Designing a minibinder for CsrA

The target is the translational regulator CsrA from Bacillota, an RNA-binding protein. Its site consists of a largely hydrophobic helical surface, a neighbouring loop and a rim of charged residues.

Target: MLCLSLNQGEYMTIGENVVVQLDHVTGDRCRLVIHAPKEVPILRGEVLERNGGQRPECVYDGHRYHKKELIWNRSKAQALAAMRRLLEEMDGANSDVQALRRQLNHMFPPADGGAGDSPQTTQFSNG

Starting binder: GKKLVRKLFKAFAKILKDMEDIFEEILQKENENYGYFFEFEFEEFDFEEFSEEELLEFLYYFAKYFKEEGKNDDYGQFFYLIYLLFRQ

Co-folded model of the target and the binder:
């Protein structure tokens, strides 16, 4: 088993024809750029498994894909406030705009509007 | 018009950034013959890179995915309402 550490922008090779480059890291996610011949299939593990493929034996079975849950912060609260402002700029007589306003308030009920309050979120089904 | 709808979608995408993998899966299903993942990040993505038709497909498939895969009917309904508004 080979373990590597890469800085952003560095790359590794797998054989002669496959290159994997770490493009950047944001939070606890990384972006990989993969260059490979067209005949080499490239799939995310979740896609492989959802389409009936088996998880490879060499992959650790310590993580379950849970449904994604929202982690509220000031940036997301600001985005919600922006969405409310955008919907107010739209034609209030348009029935689709009215439906969007109702749906937004249903998903994220208004609160005091302060940065300290988090909107309620609907619980996701397990995936 | 459509400029405001694009801004609305971009703001909603910031809220849903933790679900970015779902967006990439939907796009990958449309392009299963490609040897790479789509370069899509909610925080840095400029939706001007999508044509109007591509964005409509994206919105429709997101609405369908959230409703049919049981992830969240409320988010699926919101994407569908954006789709209806943007289609006009």
């Amino acid at each position: 088993m080979l373990c590597l550490s890469l800085n952003q922008g560095e790359y590794m090779t797998i054989g002669e024809n496959v290159v994997v480059q770490l493009d950047h890291v944001t939070g606890d996610r990384c972006r990989l750029v993969i260059h490979a011949p067209k005949e080499v299939p490239i799939l995310r593990g979740e896609v492989l498994e959802r389409n009936g493929g088996q998880r490879p034996e060499c992959v650790y079975d310590g993580h379950r894909y849970h449904k994604k849950e929202l982690i509220w912060n000031r940036s997301k609260a600001q985005a919600l406030a922006a969405m409310r402002r955008l919907l107010e700029e739209m034609d209030g007589a348009n029935s689709d705009v009215q439906a969007l306003r109702r749906q937004l308030n249903h998903m994220f009920p208004p609160a005091d509007g302060g940065a300290g309050d988090s909107p309620q979120t609907t619980q996701f089904s397990n995936g | 018009g459509k400029k405001l709808v694009r801004k609305l979608f971009k703001a909603f995408a910031k809220i849903l950034k933790d679900m970015e993998d779902i967006f990439e899966e939907i796009l990958q299903k449309e392009n299963e013959n490609y040897g790479y993942f789509f370069e899509f990040e909610f925080e840095e993505f400029d939706f001007e890179e999508f044509s109007e038709e591509e964005l409509l497909e994206f919105l429709y498939y997101f609405a369908k995915y959230f409703k049919e895969e049981g992830k969240n009917d409320d988010y699926g309904q919101f994407f569908y309402l954006i789709y209806l508004l943007f289609r006009q």

All structures and binding outcomes here are computed predictions of the interface, untested by experiment. Binder helices 1 and 4 initially cover the hydrophobic surface, while acidic residues in helix 2 meet target arginines. Each round mutates the baseline, the best design so far.

Problem 1. Should the D21→K, E41→Y, Y75→L variant be considered a downgrade from the baseline?

Solution. Yes, a large predicted downgrade. Binder D21 forms salt bridges with target R29 and R44, binder Y75 rests on target L70 and M107, and E41 is peripheral. The variant cannot be placed reliably. Charge repulsion and lost aromatic packing are both plausible, but cannot be separated.

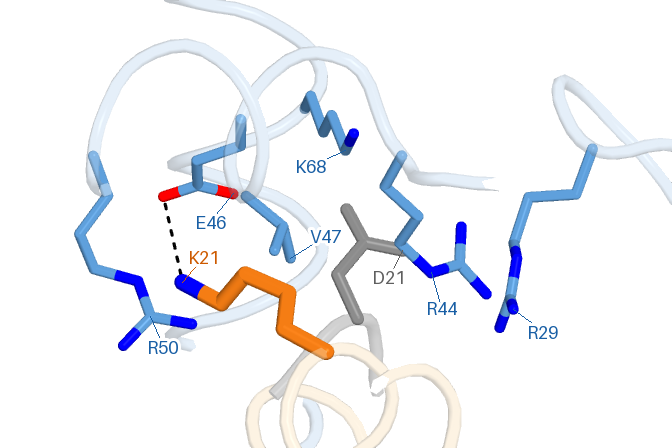
Binder D21→K near target R29 and R44, with the old side chain gray, the new one orange and target residues blue. In every panel, a dashed line is a polar contact in that particular model; the text goes by what most predictions agree on, which may be fewer bonds.

Problem 2. Do E24→L and L81→Q leave binding unchanged?

Solution. No, predicted binding goes down. Leucine at binder position 24 gives up salt bridges to target R29 and R44. In helix 4, Q81 keeps target A99 and L100 but loses Q103, and its polar amide may suit those hydrophobic neighbours poorly.

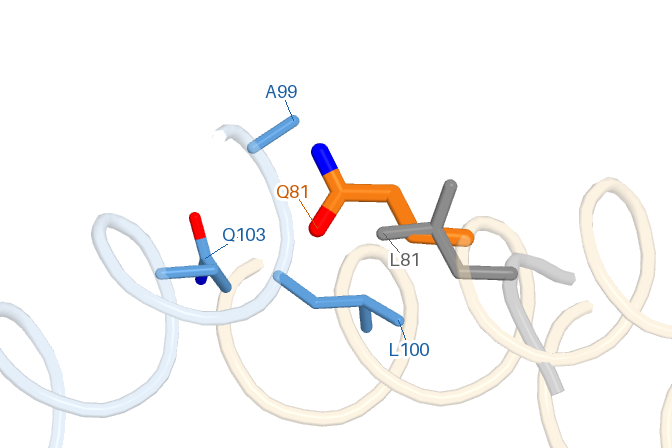
Binder L81→Q beside target A99, L100 and Q103.

Problem 3. With K29→N and D74→N in the binder, would the complex be more or less stable?

Solution. About equally stable in the model. Binder N74 loses the hydrogen bond to target H106 but retains M107 packing and its backbone bond to Q103. Binder N29 only grazes target I42. The H106 bond appears dispensable, and neither mutation is kept.

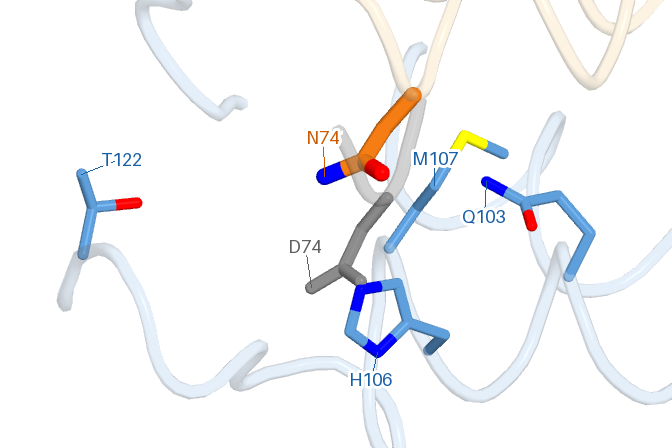
Binder D74→N beside target Q103, H106 and M107.

Problem 4. Is the D21→A, F78→Y variant a downgrade?

Solution. Yes, a severe one by prediction, with no dependable bound arrangement. Alanine cannot make binder D21's salt bridges. Binder F78, in helix 4, nestles among target M83, L100, Q103, L104 and M107, where tyrosine's hydroxyl could be costly to bury. Either mutation might be responsible.

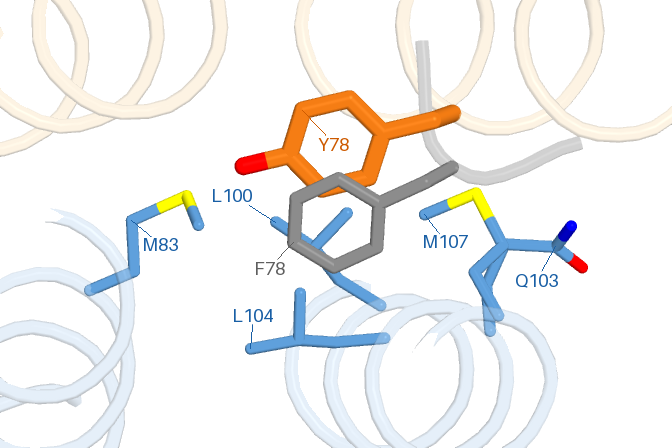
Binder F78→Y among target M83, L100, L104 and M107.

Problem 5. Does binding stay the same with L8→A, K17→Q and D21→Q?

Solution. No, computed binding falls sharply, and the variant's placement is uncertain. In the baseline, binder L8 in helix 1 touches target M83, L87 and M90, and loop residue K17 lies against target K76. Alanine probably leaves a gap, while glutamine at 21 removes the charge that attracts the target arginines.

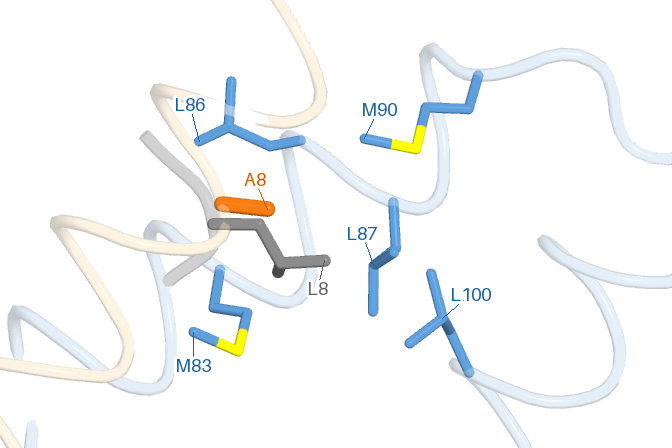
Binder L8→A facing target M83, L87 and M90.

Problem 6. Would E44→H, Y75→F and F78→K make the complex more or less stable?

Solution. Much less stable, by prediction. No trustworthy pose emerges, so the explanation rests on the baseline. Binder E44 has no lasting contact, and F75 retains an aromatic ring. The likeliest cause is K78, which would put a charge among the target's methionines and leucines.

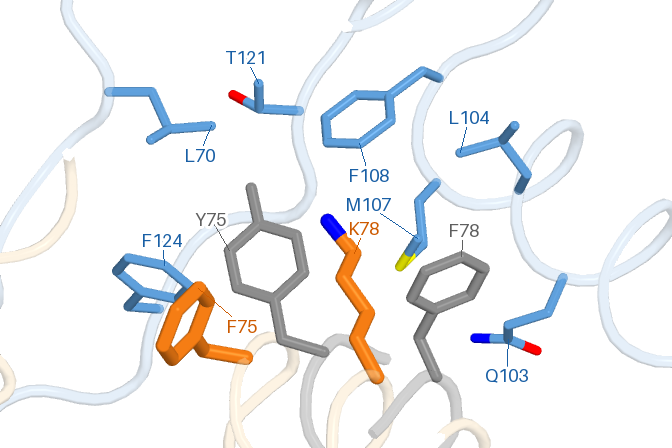
Binder F78→K and Y75→F laid onto the earlier pose, near target L70, L104, M107 and F108.

Problem 7. Should L4→K, K17→R and E41→D count as a downgrade?

Solution. No, a predicted upgrade, and all three enter the baseline. In helix 1, binder K4 keeps leucine's contact with target M90 and adds L86 packing and an E89 salt bridge. Lysine's hydrocarbon stem and charged tip seem well matched to this edge. Binder R17 and D41 make little contact here, so K4 is the probable, though unisolated, contributor.

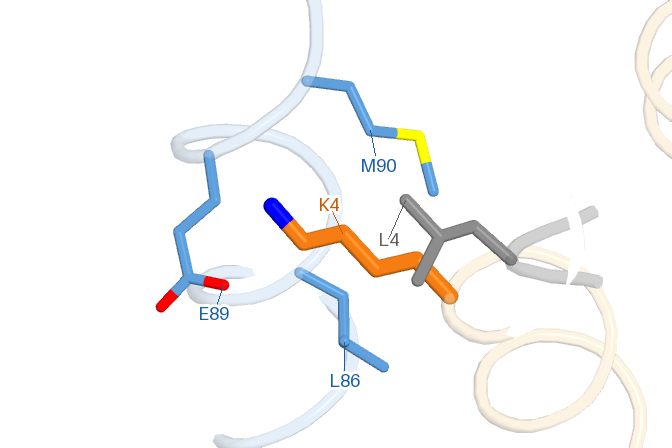
Binder L4→K beside target L86, E89 and M90.

Problem 8. Do L8→I, E25→K and L81→R leave binding unchanged?

Solution. No, modelled binding weakens. Binder I8 adds target L86, binder K25 skims target E46, and binder R81 trades target Q103 for a salt bridge with D96. These contacts do not explain the decline, but they show that a new salt bridge guarantees no gain.

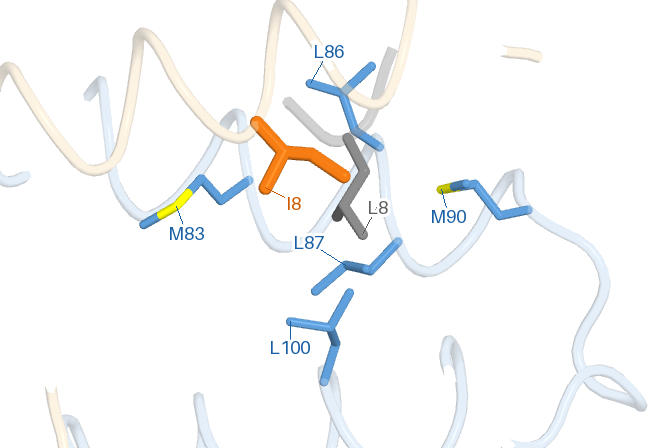
Binder L8→I facing target M83, L86 and L87.

Problem 9. With I22→V, E25→Q and F78→N, is the complex more or less stable?

Solution. Less stable in the prediction. Binder V22 and Q25 hardly reach the target from helix 2. Binder N78 retains target Q103 and M107 but loses M83, L100 and L104, suggesting that a small polar group cannot fill the ring's place.

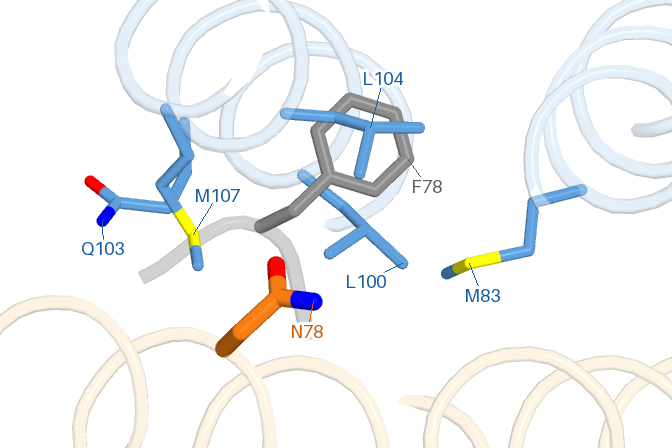
Binder F78→N among target M83, L100, Q103, L104 and M107.

Problem 10. Is the D74→L, L81→T variant a step down?

Solution. No, essentially a lateral move in predicted binding, so the baseline stands. Binder L74 packs against target H106 and M107 without aspartate's hydrogen bonds. Binder T81 touches target D96 and L100 and hydrogen-bonds to Q103. Gains and losses may cancel.

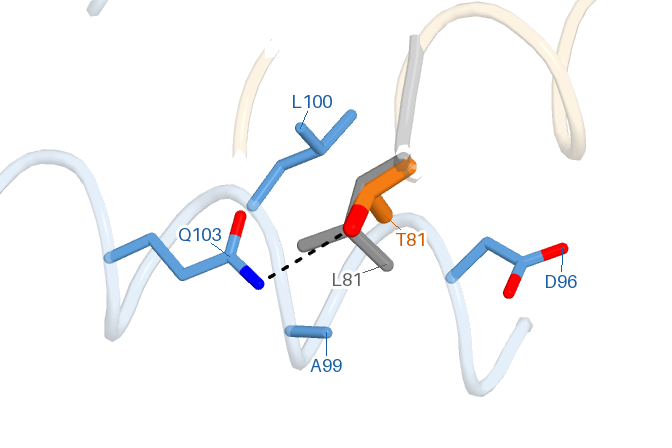
Binder L81→T near target D96, L100 and Q103, with the old binder laid onto the new pose.

Problem 11. Is binding unaffected by K4→R and F12→M?

Solution. No, it is predicted to drop. Binder R4 keeps the salt bridge to target E89 and adds a hydrogen bond to its backbone. Further along helix 1, M12 reaches only target M83, whereas phenylalanine also reaches M107 and F108. Losing the ring probably outweighs any gain at the rim.

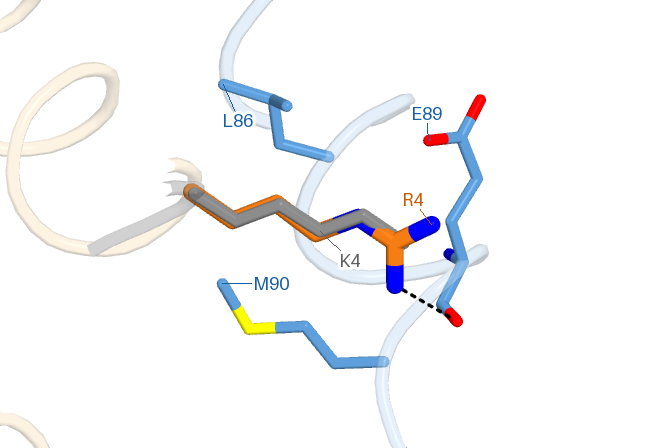
Binder K4→R near target L86, E89 and M90, with the old binder laid onto the new pose.

Problem 12. If M19→Y and E25→H go into the binder, is the complex more or less stable?

Solution. More stable in the model, and both are carried forward. Binder loop residue M19 only brushes target K68, whereas tyrosine lies against K68 and L70 and hydrogen-bonds to the K68 backbone. Binder H25 gains contact with target V47. Both may help by broadening the interface.

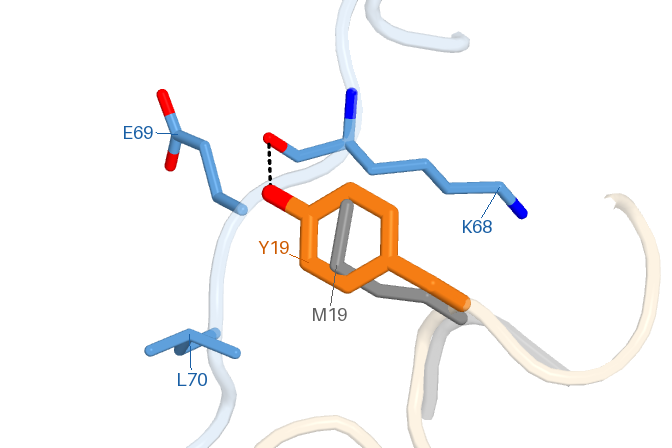
Binder M19→Y near target K68, E69 and L70, with the old binder laid onto the new pose.

Problem 13. Should D18→E, Q28→Y and G70→E be considered a downgrade?

Solution. No, a computed upgrade, and all three join the baseline. Binder E18 preserves aspartate's salt bridge to target K76 and bond to the I71 backbone. It adds packing against target L70 and I71 and a backbone hydrogen bond to K68, although binder Y19 loses its own bond there. With binder Y28 and E70 scarcely engaged, glutamate's longer reach is the likeliest explanation.

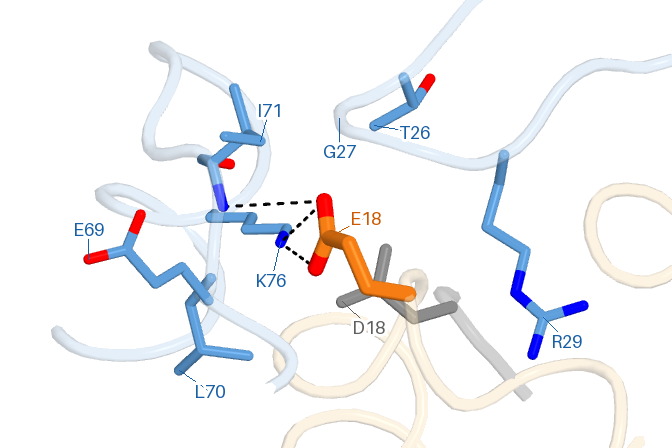
Binder D18→E beside target L70, I71 and K76.

Problem 14. Do R17→Q, D74→L and Q77→M leave binding unchanged?

Solution. No, predicted binding drops steeply. Binder Q17 remains marginal, binder M77 still touches target Q103, and binder L74 swaps the hydrogen bond to target H106 for packing. Such modest shifts do not account for the fall. D74→L also appears in the neutral round 10, so it cannot simply take the blame.

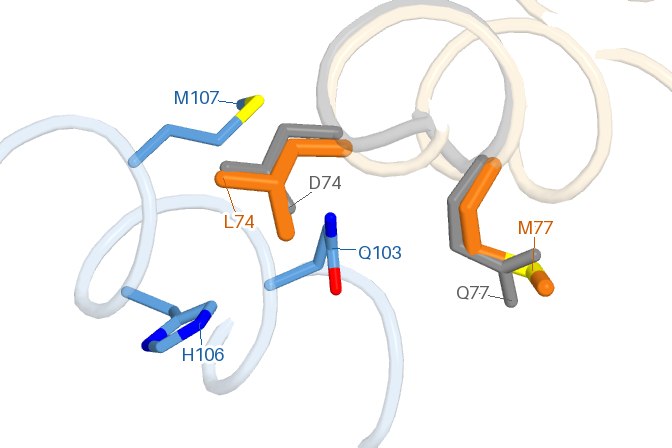
Binder D74→L and Q77→M near target Q103, H106 and M107, with the old binder laid onto the new pose.

Problem 15. Would Y19→F, D21→E and L85→H give a more or less stable complex?

Solution. Less stable, as modelled. In helix 4, binder L85 covers target M90, D96, V97 and L100, while histidine keeps only D96. Binder F19 loses target L70. Binder E21 retains the salt bridge that D21 now makes with target K68, but approaches the like-charged E46. Each could contribute.

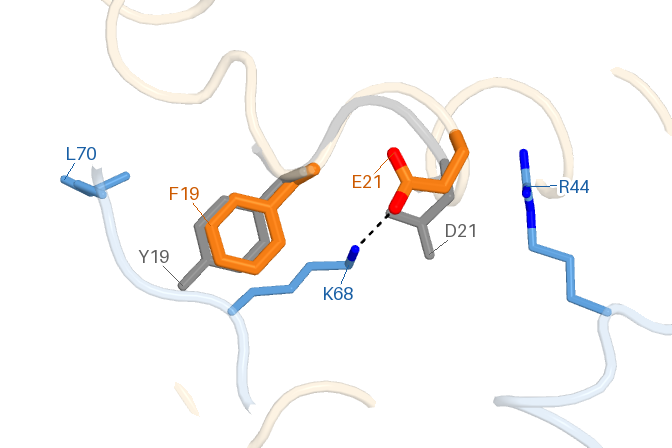
Binder D21→E and Y19→F near target R44, K68 and L70, with the old binder laid onto the new pose.

Problem 16. Is the K7→R, I15→M variant a downgrade?

Solution. Yes, a large predicted one. Binder R7 keeps lysine's contact with target L86. Late in helix 1, M15 gains packing with target K76 and M83 but loses W72, A79 and the backbone bond to K76, and binder Y19 leaves target L70. Branched isoleucine may fit this hollow better than flexible methionine.

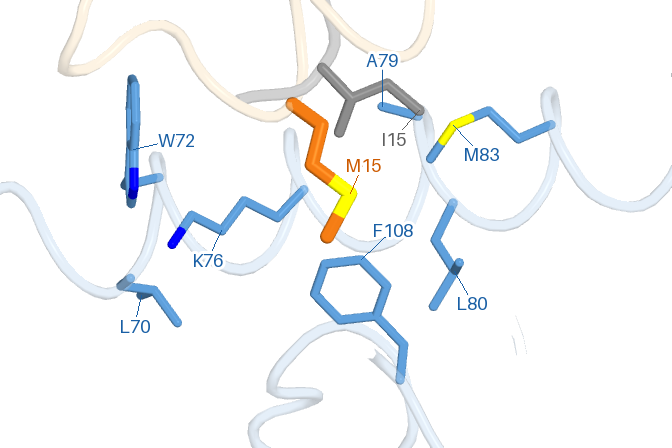
Binder I15→M among target W72, K76, A79, L80 and F108.

The best design comes from round 13 and carries L4→K, K17→R, D18→E, M19→Y, E25→H, Q28→Y, E41→D and G70→E. Its predicted binding is far better than at the start, with a confidently modelled interface.

Final binder: GKKKVRKLFKAFAKILREYEDIFEHILYKENENYGYFFEFDFEEFDFEEFSEEELLEFLYYFAKYFKEEEKNDDYGQFFYLIYLLFRQ

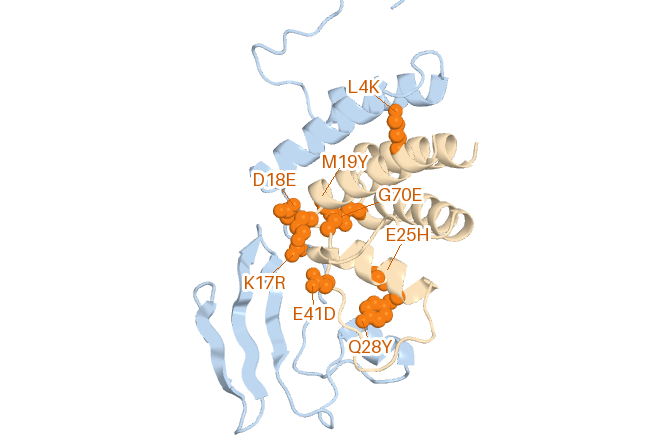
The final complex, with the target pale blue, the binder pale orange and side chains that differ from the start as orange spheres.

The predictions favor a hydrophobic centre built from binder L8, F12 and I15 in helix 1 and Y75, F78, L81 and L85 in helix 4, covering the target surface around M83, L100, M107 and F108. Every round combines mutations, so preferences at single positions remain inferences.

Around that centre, they favor lysine at binder position 4 beside target E89, glutamate at 18 reaching target I71 and K76, and tyrosine at 19 against target K68 and L70. Acidic binder D21 and E24 suit the target's basic rim, ending up paired with K68 and R44. Changes to avoid include polar or charged replacements for binder F78, methionine at 12 or 15, a smaller side chain at 8, histidine at 85 and loss of the charge at 21.